# Tracing side-chain changes in a nanobody against a bacterial rhodanese domain-containing protein

The target was a bacterial rhodanese domain-containing protein: MVARKTIDELLAQARAGLVRVGPHEARDAIRGGALLIDIRSESQRAADGIVPDAIWFARNVLEWRCDPSCEARDDRVGGLERRLIVMCDAGYQSSLGAATLQQLGFASATDLVGGFQAWRAAGLQVAALVETSETR

The starting nanobody, numbered sequentially along its chain, was: EVQLVESGGGLVQAGGSLRLSCVASGIDISKYGFAWYRQPPGNERDWVATIYQEATDYADSVKGRFTVSRDNAKNTLYLQMNSLEPEDTATYYCWDGKHKIWGQGTLVTVSS

Folding the sequences together gives this model.
Amino acid sequence: MVARKTIDELLAQARAGLVRVGPHEARDAIRGGALLIDIRSESQRAADGIVPDAIWFARNVLEWRCDPSCEARDDRVGGLERRLIVMCDAGYQSSLGAATLQQLGFASATDLVGGFQAWRAAGLQVAALVETSETR
Amino acid sequence: EVQLVESGGGLVQAGGSLRLSCVASGIDISKYGFAWYRQPPGNERDWVATIYQEATDYADSVKGRFTVSRDNAKNTLYLQMNSLEPEDTATYYCWDGKHKIWGQGTLVTVSS
């Protein structure tokens, strides 16, 4: 029988392999060619706005939008060497997503500490969703 | 109405420490993210630190010397500033990212 793990244990396991970044470091990484992936829900994006330089894949499809073997892969993701930074709302489920992206071969994949909420609190650029046309 | 009131500024010798406070009203600090900024004399406001729940982040110039924290029971944010340098002289502001509200600022002067 495999001993069960709590969600906090799964998060700690996921984060052990991540070099997590704060909002300003993430902004600098994007300038250097990293990709910020917003995995928040449509309602969160509508209510709070978006990061203009991010692309959007809802959490439930993230892996299929990134995996090079998938028909659904989005070409904007680029190759396996690219640094992917996953952003959720508060910086929790994005750690699980980033760890899974590393298993898909994105060795530099990580997530944003504190998520969108920390990005906005840092005074970094946010835009209204209503003026943006995006596909998930 | 959201209001932020900073306090704890003053004159301190280089190498010294200060703790700034930011008392919030009209907002529950446990639910939202906040930042500290500073404005050196004659300059623009510069980002110093961010806090959201347990997530914190710092400008490179203050990493290892400054610590942001909160006391939810007092609805208060703190900035602990250690190993102060003359370059840290500025008016320090707290910032509410959700409502885009600034505090009034508190002046910190670091003498050599």
């Amino acid at each position: 029988m495999v001993a069960r793990k709590t969600i906090d244990e799964l998060l700690a396991q996921a984060r052990a392999g991540l070099v997590r970044v704060g909002p300003h470091e993430a902004r600098d990484a994007i300038r250097g060619g990293a990709l910020l992936i917003d995995i928040r829900s449509e309602s969160q994006r509508a209510a709070d706005g978006i990061v203009p330089d991010a692309i959007w894949f809802a959490r439930n499809v993230l892996e299929w939008r990134c995996d090079p073997s998938c028909e659904a892969r989005d070409d904007r993701v680029g190759g396996l060497e690219r640094r992917l930074i996953v952003m959720c709302d508060a910086g929790y489920q994005s750690s699980l997503g980033a760890a899974t992206l590393q298993q898909l071969g994105f060795a530099s994949a990580t997530d944003l500490v504190g998520g969108f909420q920390a990005w906005r609190a840092a005074g970094l650029q946010v835009a209204a969703l209503v003026e943006t046309s995006e596909t998930r | 109405e959201v209001q932020l009131v900073e306090s704890g500024g003053g004159l301190v010798q280089a190498g010294g420490s200060l703790r700034l406070s930011c008392v919030a009203s009209g907002i529950d600090i446990s639910k939202y993210g906040f930042a500290w900024y500073r404005q050196p004399p004659g300059n623009e406001r510069d980002w110093v630190a961010t806090i959201y729940q347990e997530a914190t982040d710092y400008a490179d110039s203050v990493k290892g010397r400054f610590t942001v924290s909160r006391d939810n029971a007092k609805n208060t944010l703190y900035l602990q500033m250690n190993s102060l340098e003359p370059e840290d002289t500025a008016t320090y502001y707290c910032w509410d990212g959700k409502h885009k509200i600034w505090g009034q600022g508190t002046l910190v002067t670091v003498s050599s």

All structures and outcomes here were computed rather than measured.

## 1. Tyr52 to Val, Trp95 to Arg, Gly97 to Leu

The binder's Tyr52, in CDR2, rested against target Ala90, Gly114, Gln117 and Ala118. In CDR3, Trp95 and Gly97 grazed target Arg120 and Ala121, with Trp95 also near Gly123.

Incorporating these substitutions was predicted to reduce affinity sharply, and the mutant could not be placed reliably. Losing the ring at 52 or bringing a positive charge near Arg120 may have hurt, but the effects could not be separated.

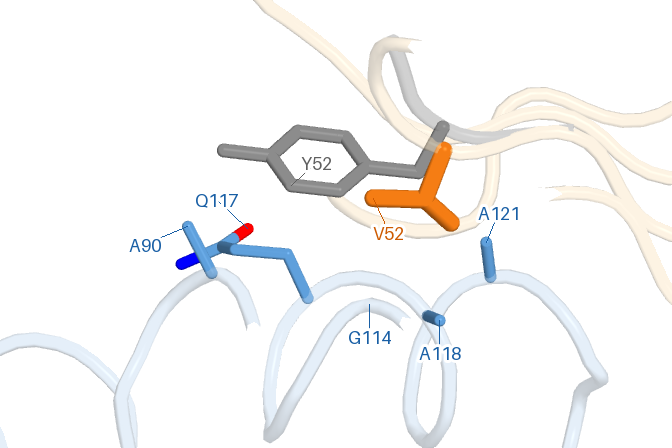
Tyr52 to Val, overlaid on the earlier pose near Ala90, Gly114, Gln117 and Ala118, with the old side chain gray, the new one orange and target residues blue. Here and below, any dashes link polar atoms that lie close in one sampled model; the discussion ignores those that don't recur across predictions.

## 2. Phe34 to Ala

The binder's Phe34, in CDR1, made only glancing contact with target Ala121.

Trimming it to alanine made predicted binding weaker. Ala34 still brushed Ala121, but elsewhere the binder's Trp95 settled against target Gly123 and its Ala55 lost its packing on target Val113. The effect was probably indirect, through a shift in how the binder sat.

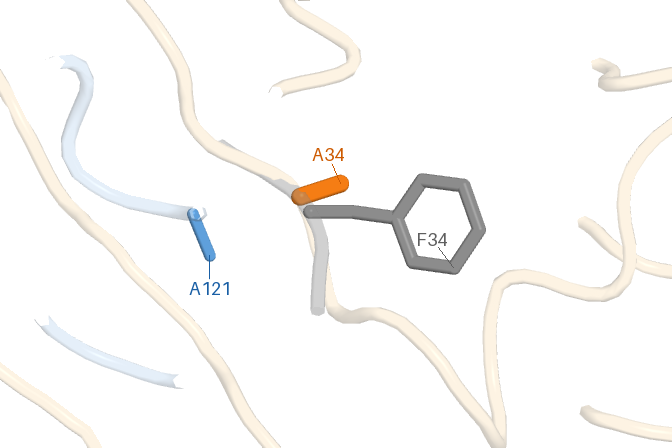
Phe34 to Ala, with target Ala121.

## 3. Gly33 to Ser

The neighboring CDR1 residue, Gly33, also lay just within reach of target Ala121.

In terms of binding the target, serine was predicted to leave the binder far inferior to the working design, still the starting sequence. No dependable pose emerged. The position may have lacked room for a side chain, or needed a backbone shape that glycine adopts most easily.

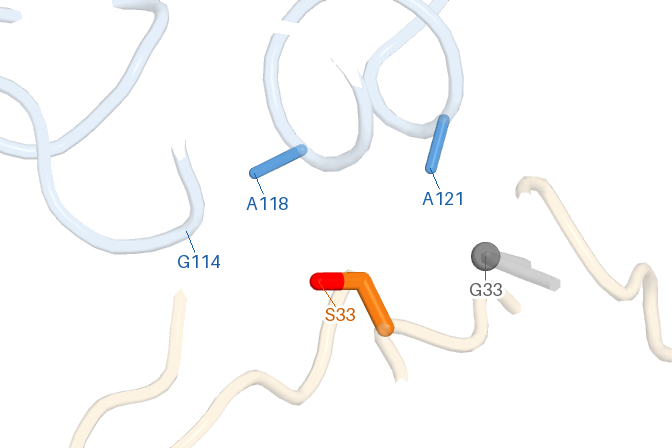
Gly33 to Ser, with target Gly114, Ala118 and Ala121.

## 4. Tyr52 to Phe, Asp57 to Phe, Trp95 to His

In CDR2, Tyr52 covered target Ala90, Gly114, Gln117 and Ala118, while Asp57 lay against target Gly22 and Pro23. Trp95 skimmed target Arg120, Ala121 and Gly123.

Incorporating the three substitutions was predicted to boost affinity, and this mutant became the working design. Phe52 kept the old contacts except Ala90, Phe57 added Val113, and His95 only brushed Ala121 and Gly123. The binder's Ala35 now packed against target Ala122, although its Ala55 eased off Val113 and its Lys98 lost a salt bridge to target Asp48. A ring plausibly suited the nonpolar Pro23 and Val113 better than a carboxylate, but this mutant could not apportion the credit.

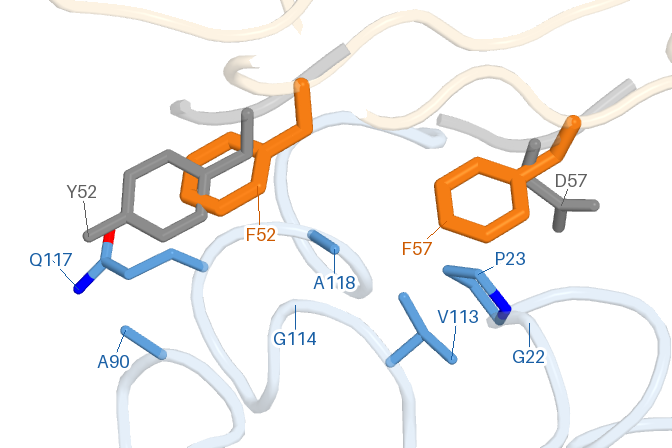
Tyr52 to Phe and Asp57 to Phe, with target Gly22, Pro23, Val113, Gly114, Gln117 and Ala118.

## 5. Ala55 to Leu

The binder's Ala55, in CDR2, now scarcely reached target Val113.

Leucine made predicted binding stronger and was carried forward. Leu55 packed against Val113, while the binder's Phe52 gave up its contact with target Gly114. The longer hydrocarbon side chain probably bridged a gap that alanine had left beside the valine.

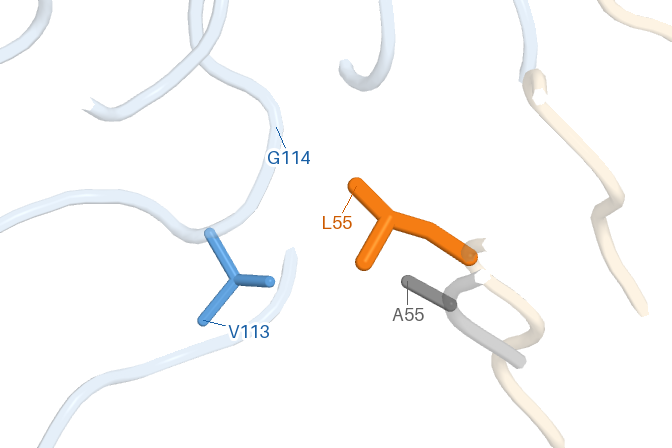
Ala55 to Leu, with target Val113 and Gly114.

## 6. Ala35 to Asp, Phe52 to Arg, Leu55 to Ile

The binder's Ala35, in CDR1, sat against target Ala122. Phe52 lay on target Gln117 and Ala118, and Leu55 on target Val113.

For binding the target, this mutant was predicted to be far inferior to the working design, and its position was uncertain. Aspartate and arginine would both have set charges against alanines, which cannot compensate for the water a charge sheds. That was a plausible cause, though isoleucine's different branching may have contributed.

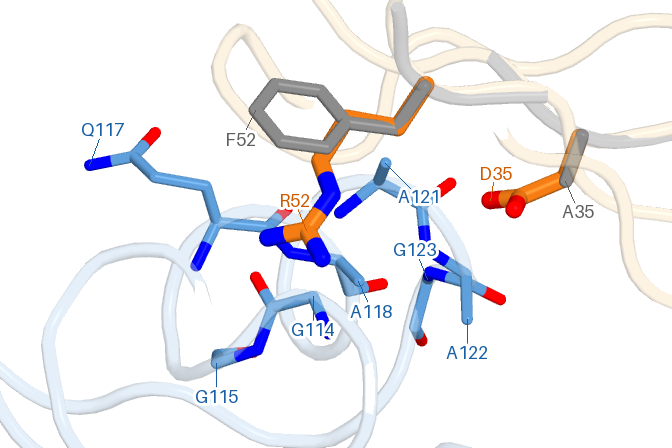
Phe52 to Arg and Ala35 to Asp, overlaid on the earlier pose near target Gln117, Ala118, Ala121 and Ala122.

## 7. Phe52 to Tyr, Leu55 to Val, Phe57 to Leu

These CDR2 residues covered adjoining parts of the target: Phe52 touched Gln117 and Ala118, Leu55 touched Val113, and Phe57 spanned Gly22, Pro23, Val113 and Ala118.

Incorporating the substitutions was predicted to lower affinity. Tyr52 and Leu57 each lost Ala118, and Val55 met Gly114 instead of Val113. Although the changes were chemically mild, together they apparently covered this nonpolar surface less well.

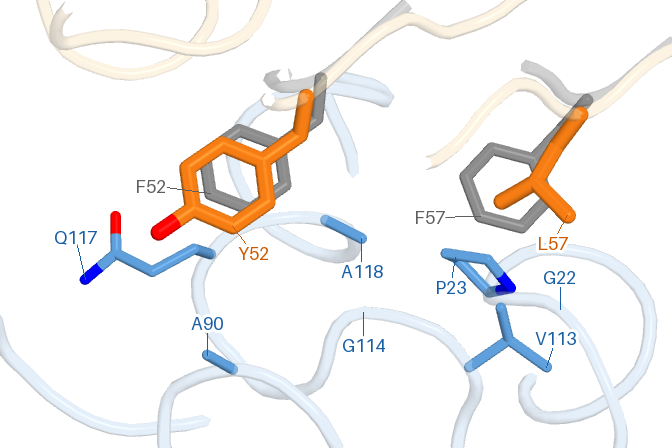
Phe57 to Leu and Phe52 to Tyr, with target Gly22, Pro23, Val113, Gly114, Gln117 and Ala118.

## 8. Ala35 to Met, Phe57 to Leu, His95 to Tyr

The binder's Ala35 contacted target Ala122, Phe57 stretched from target Gly22 and Pro23 to Val113 and Ala118, and His95 grazed target Gly123.

The combination made predicted binding much weaker, with no trustworthy pose. Leu57 had been compatible with a pose in the previous mutant, so added bulk at 35 or 95 was the likelier, though unproven, cause.

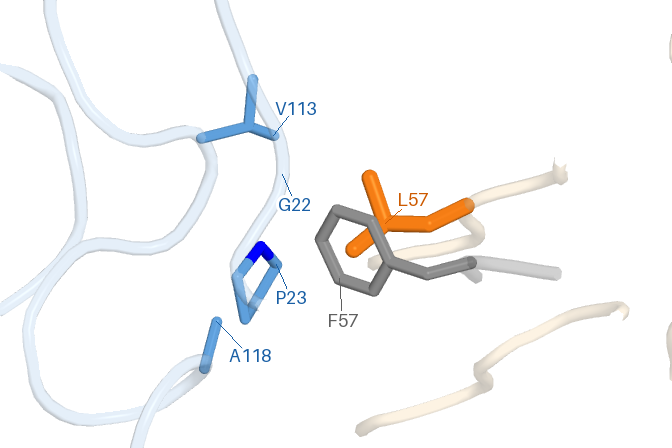
Phe57 to Leu, with target Gly22, Pro23, Val113 and Ala118.

## 9. His95 to Trp

This substitution restored the original CDR3 residue where the binder's His95 lightly touched target Gly123.

In modelled binding, tryptophan left the binder far inferior to the working design. Trp95 packed against Gly123, the binder's Phe52 reached target Ala90, and its Lys98 regained the salt bridge to target Asp48. However, its Ala35 lost target Ala122. The larger ring may have propped the binder away from that close fit. Histidine evidently mattered in this background, and added contacts did not guarantee a better prediction.

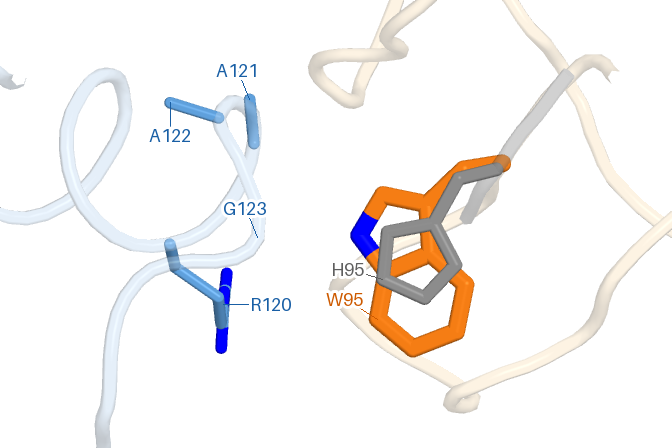
His95 to Trp, with target Arg120, Ala121, Ala122 and Gly123.

## 10. Ile51 to Val

The binder's Ile51, in CDR2, had only marginal contact with target Ala121.

Incorporating valine was predicted to leave affinity essentially unaltered, and the working design kept isoleucine. Val51 made the same faint contact, suggesting that the deleted methyl group did little at the interface.

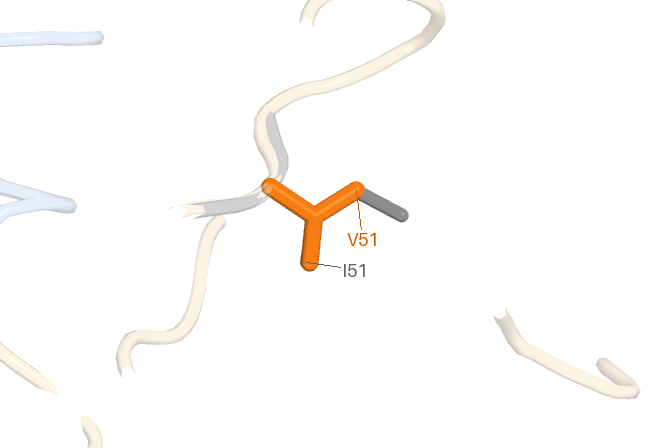
Ile51 to Val, with no target residue close enough to be drawn.

## 11. Phe34 to Ala

The binder's Phe34 still grazed target Ala121, but the working design now carried Phe52, Leu55, Phe57 and His95.

This time alanine made predicted binding stronger, and it was kept. Its own contact stayed slight, while the binder's Lys100, in CDR3, gained a hydrogen bond to the backbone of target Val126. Removing the ring may have let the loops settle differently. Local contacts did not explain the reversal from the second mutant, but the effect clearly depended on the rest of the sequence.

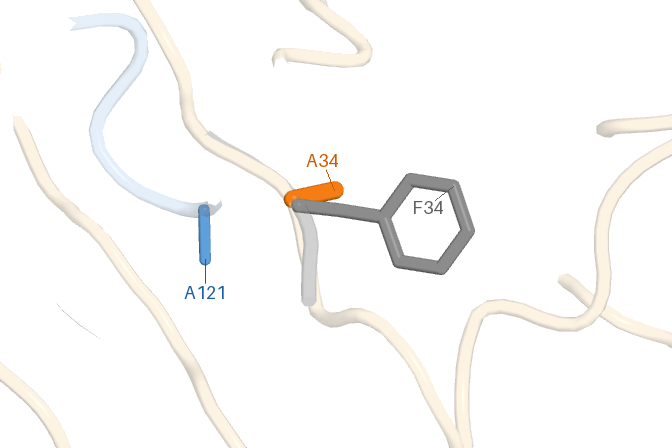
Phe34 to Ala, with target Ala121.

## 12. Ala35 to Met

The methyl group of the binder's Ala35 rested against target Ala122.

As a binder of the target, the methionine mutant was predicted to fall far below the working design. Met35 still touched Ala122, but the binder's framework Tyr37 lost its hydrogen bond to that residue's backbone, and its Thr50 lost target Ala121 and Ala122. The binder's Lys63 formed a salt bridge with target Glu25, which also came near the like-charged binder Asp60. Methionine probably acted as a wedge, tilting the binder out of a snug fit.

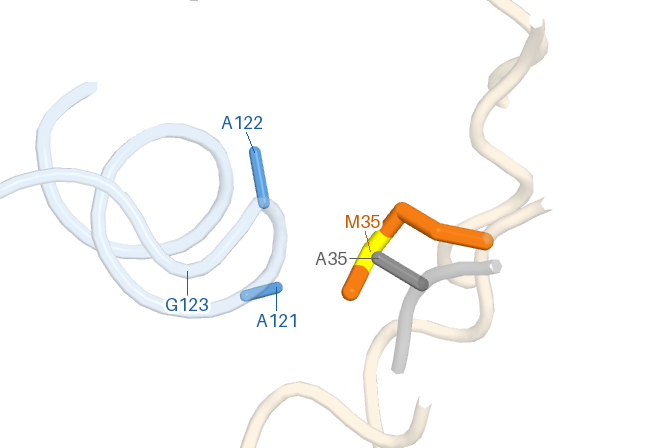
Ala35 to Met, with target Ala121, Ala122 and Gly123.

## 13. Phe52 to Pro

The binder's Phe52 now lay across Gln117, Ala118 and Ala121 on a target helix.

Incorporating proline was predicted to cut affinity severely, and no convincing pose was found. Proline removed the broad aromatic surface and restricted the backbone, so it may have both uncovered the helix and distorted CDR2.

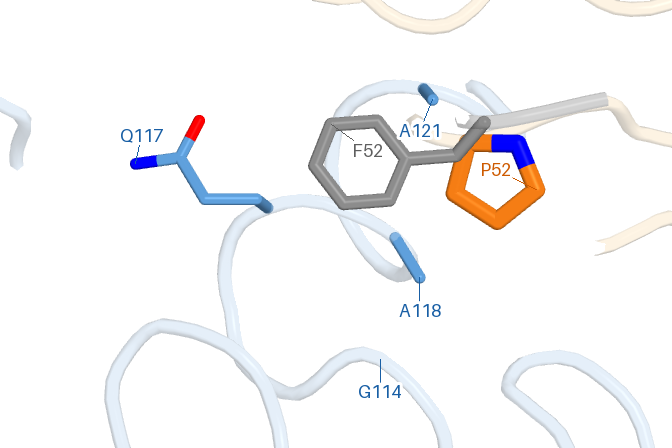
Phe52 to Pro, overlaid on the earlier pose near target Gly114, Gln117, Ala118 and Ala121.

## 14. Leu55 to Lys, Phe57 to Tyr, Gly97 to Ser

The binder's Leu55 and Phe57 shared target Val113, with Phe57 also covering Gly22, Pro23 and Ala118. Gly97 skirted target Arg120 and Gly123.

These substitutions made predicted binding far weaker and left the pose unresolved. A charge and a hydroxyl may have suited the nonpolar patch poorly, or serine may have disturbed CDR3. None was tested alone.

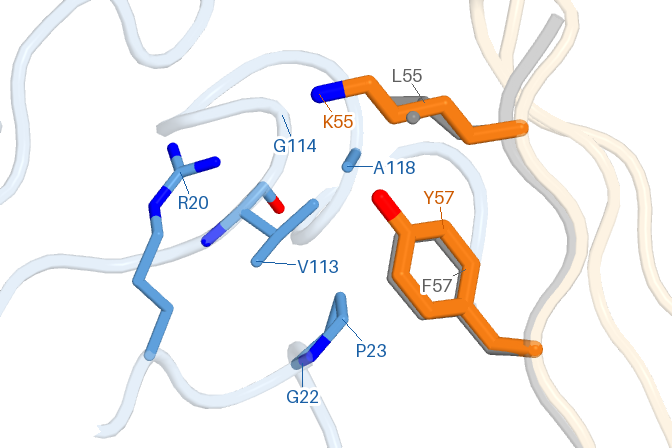
Phe57 to Tyr and Leu55 to Lys, overlaid on the earlier pose near target Gly22, Pro23, Val113 and Ala118.

## 15. Gly33 to Val, Ala34 to Gly, Phe52 to Tyr

The binder's Gly33 and Ala34 both brushed target Ala121, while Phe52 packed against it and against Gln117 and Ala118.

In predicted binding, the mutant was far inferior to the working design, and it lacked a credible pose. Tyr52 had allowed a pose before, whereas even serine at 33 had not. Valine was therefore the leading suspect, though the other substitutions could have contributed.

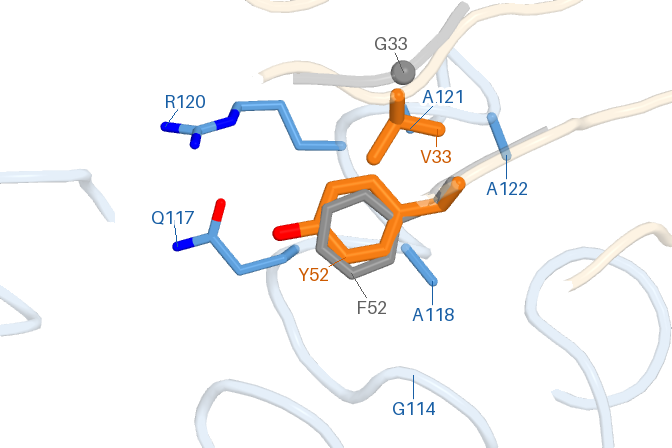
Phe52 to Tyr and Gly33 to Val, overlaid on the earlier pose near target Gln117, Ala118 and Ala121.

## 16. Thr50 to Trp

The binder's Thr50, in CDR2, nestled against target Ala121 and Ala122.

Incorporating tryptophan was predicted to reduce affinity greatly, and the complex could not be modelled with confidence. The large ring probably had no room where threonine already met the helix.

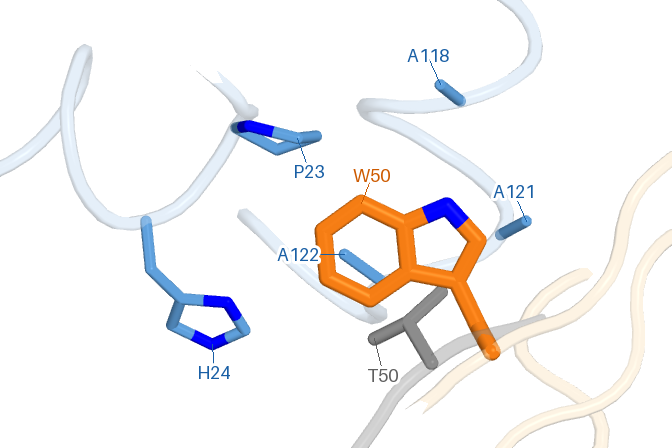
Thr50 to Trp, with target Pro23, His24, Ala118, Ala121 and Ala122.

## What the predictions favored

The best design was the eleventh mutant: EVQLVESGGGLVQAGGSLRLSCVASGIDISKYGAAWYRQPPGNERDWVATIFQELTFYADSVKGRFTVSRDNAKNTLYLQMNSLEPEDTATYYCHDGKHKIWGQGTLVTVSS

It carried Phe34 to Ala, Tyr52 to Phe, Ala55 to Leu, Asp57 to Phe and Trp95 to His. Its interface was modelled with confidence, and its predicted binding far exceeded that of the start.

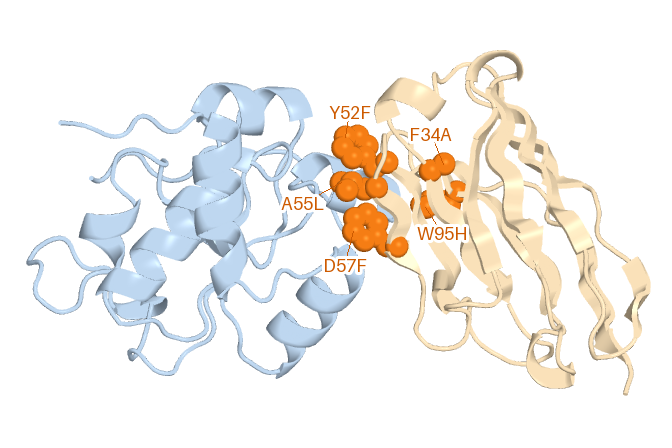
The final complex, with the target pale blue, the binder pale orange and side chains that differ from the start as orange spheres.

The predictions favored broad, nonpolar side chains in CDR2: Phe52 over target Gln117, Ala118 and Ala121, Leu55 on Val113, and Phe57 across Gly22, Pro23, Val113 and Ala118. Around target Ala121 and Ala122, they favored small binder residues, namely Gly33, Ala35 and Thr50, with histidine rather than tryptophan nearby at 95. Ala34 helped only in the later background.

The binder's Tyr37 and Lys100 supplied hydrogen bonds to the target backbone at Ala122 and Val126. Its Trp47 packed against target His24, and its Lys98 against Arg120 despite their like charges. None of these binder positions was varied.

The changes to avoid were added bulk at 33, 35 or 50, tryptophan at 95 and proline at 52. Introducing charges at 35, 52 or 55 also looked unfavorable, though only in combinations. Salt bridges to target Asp48 or Glu25 did not rescue mutants that lost their close fit against Ala122.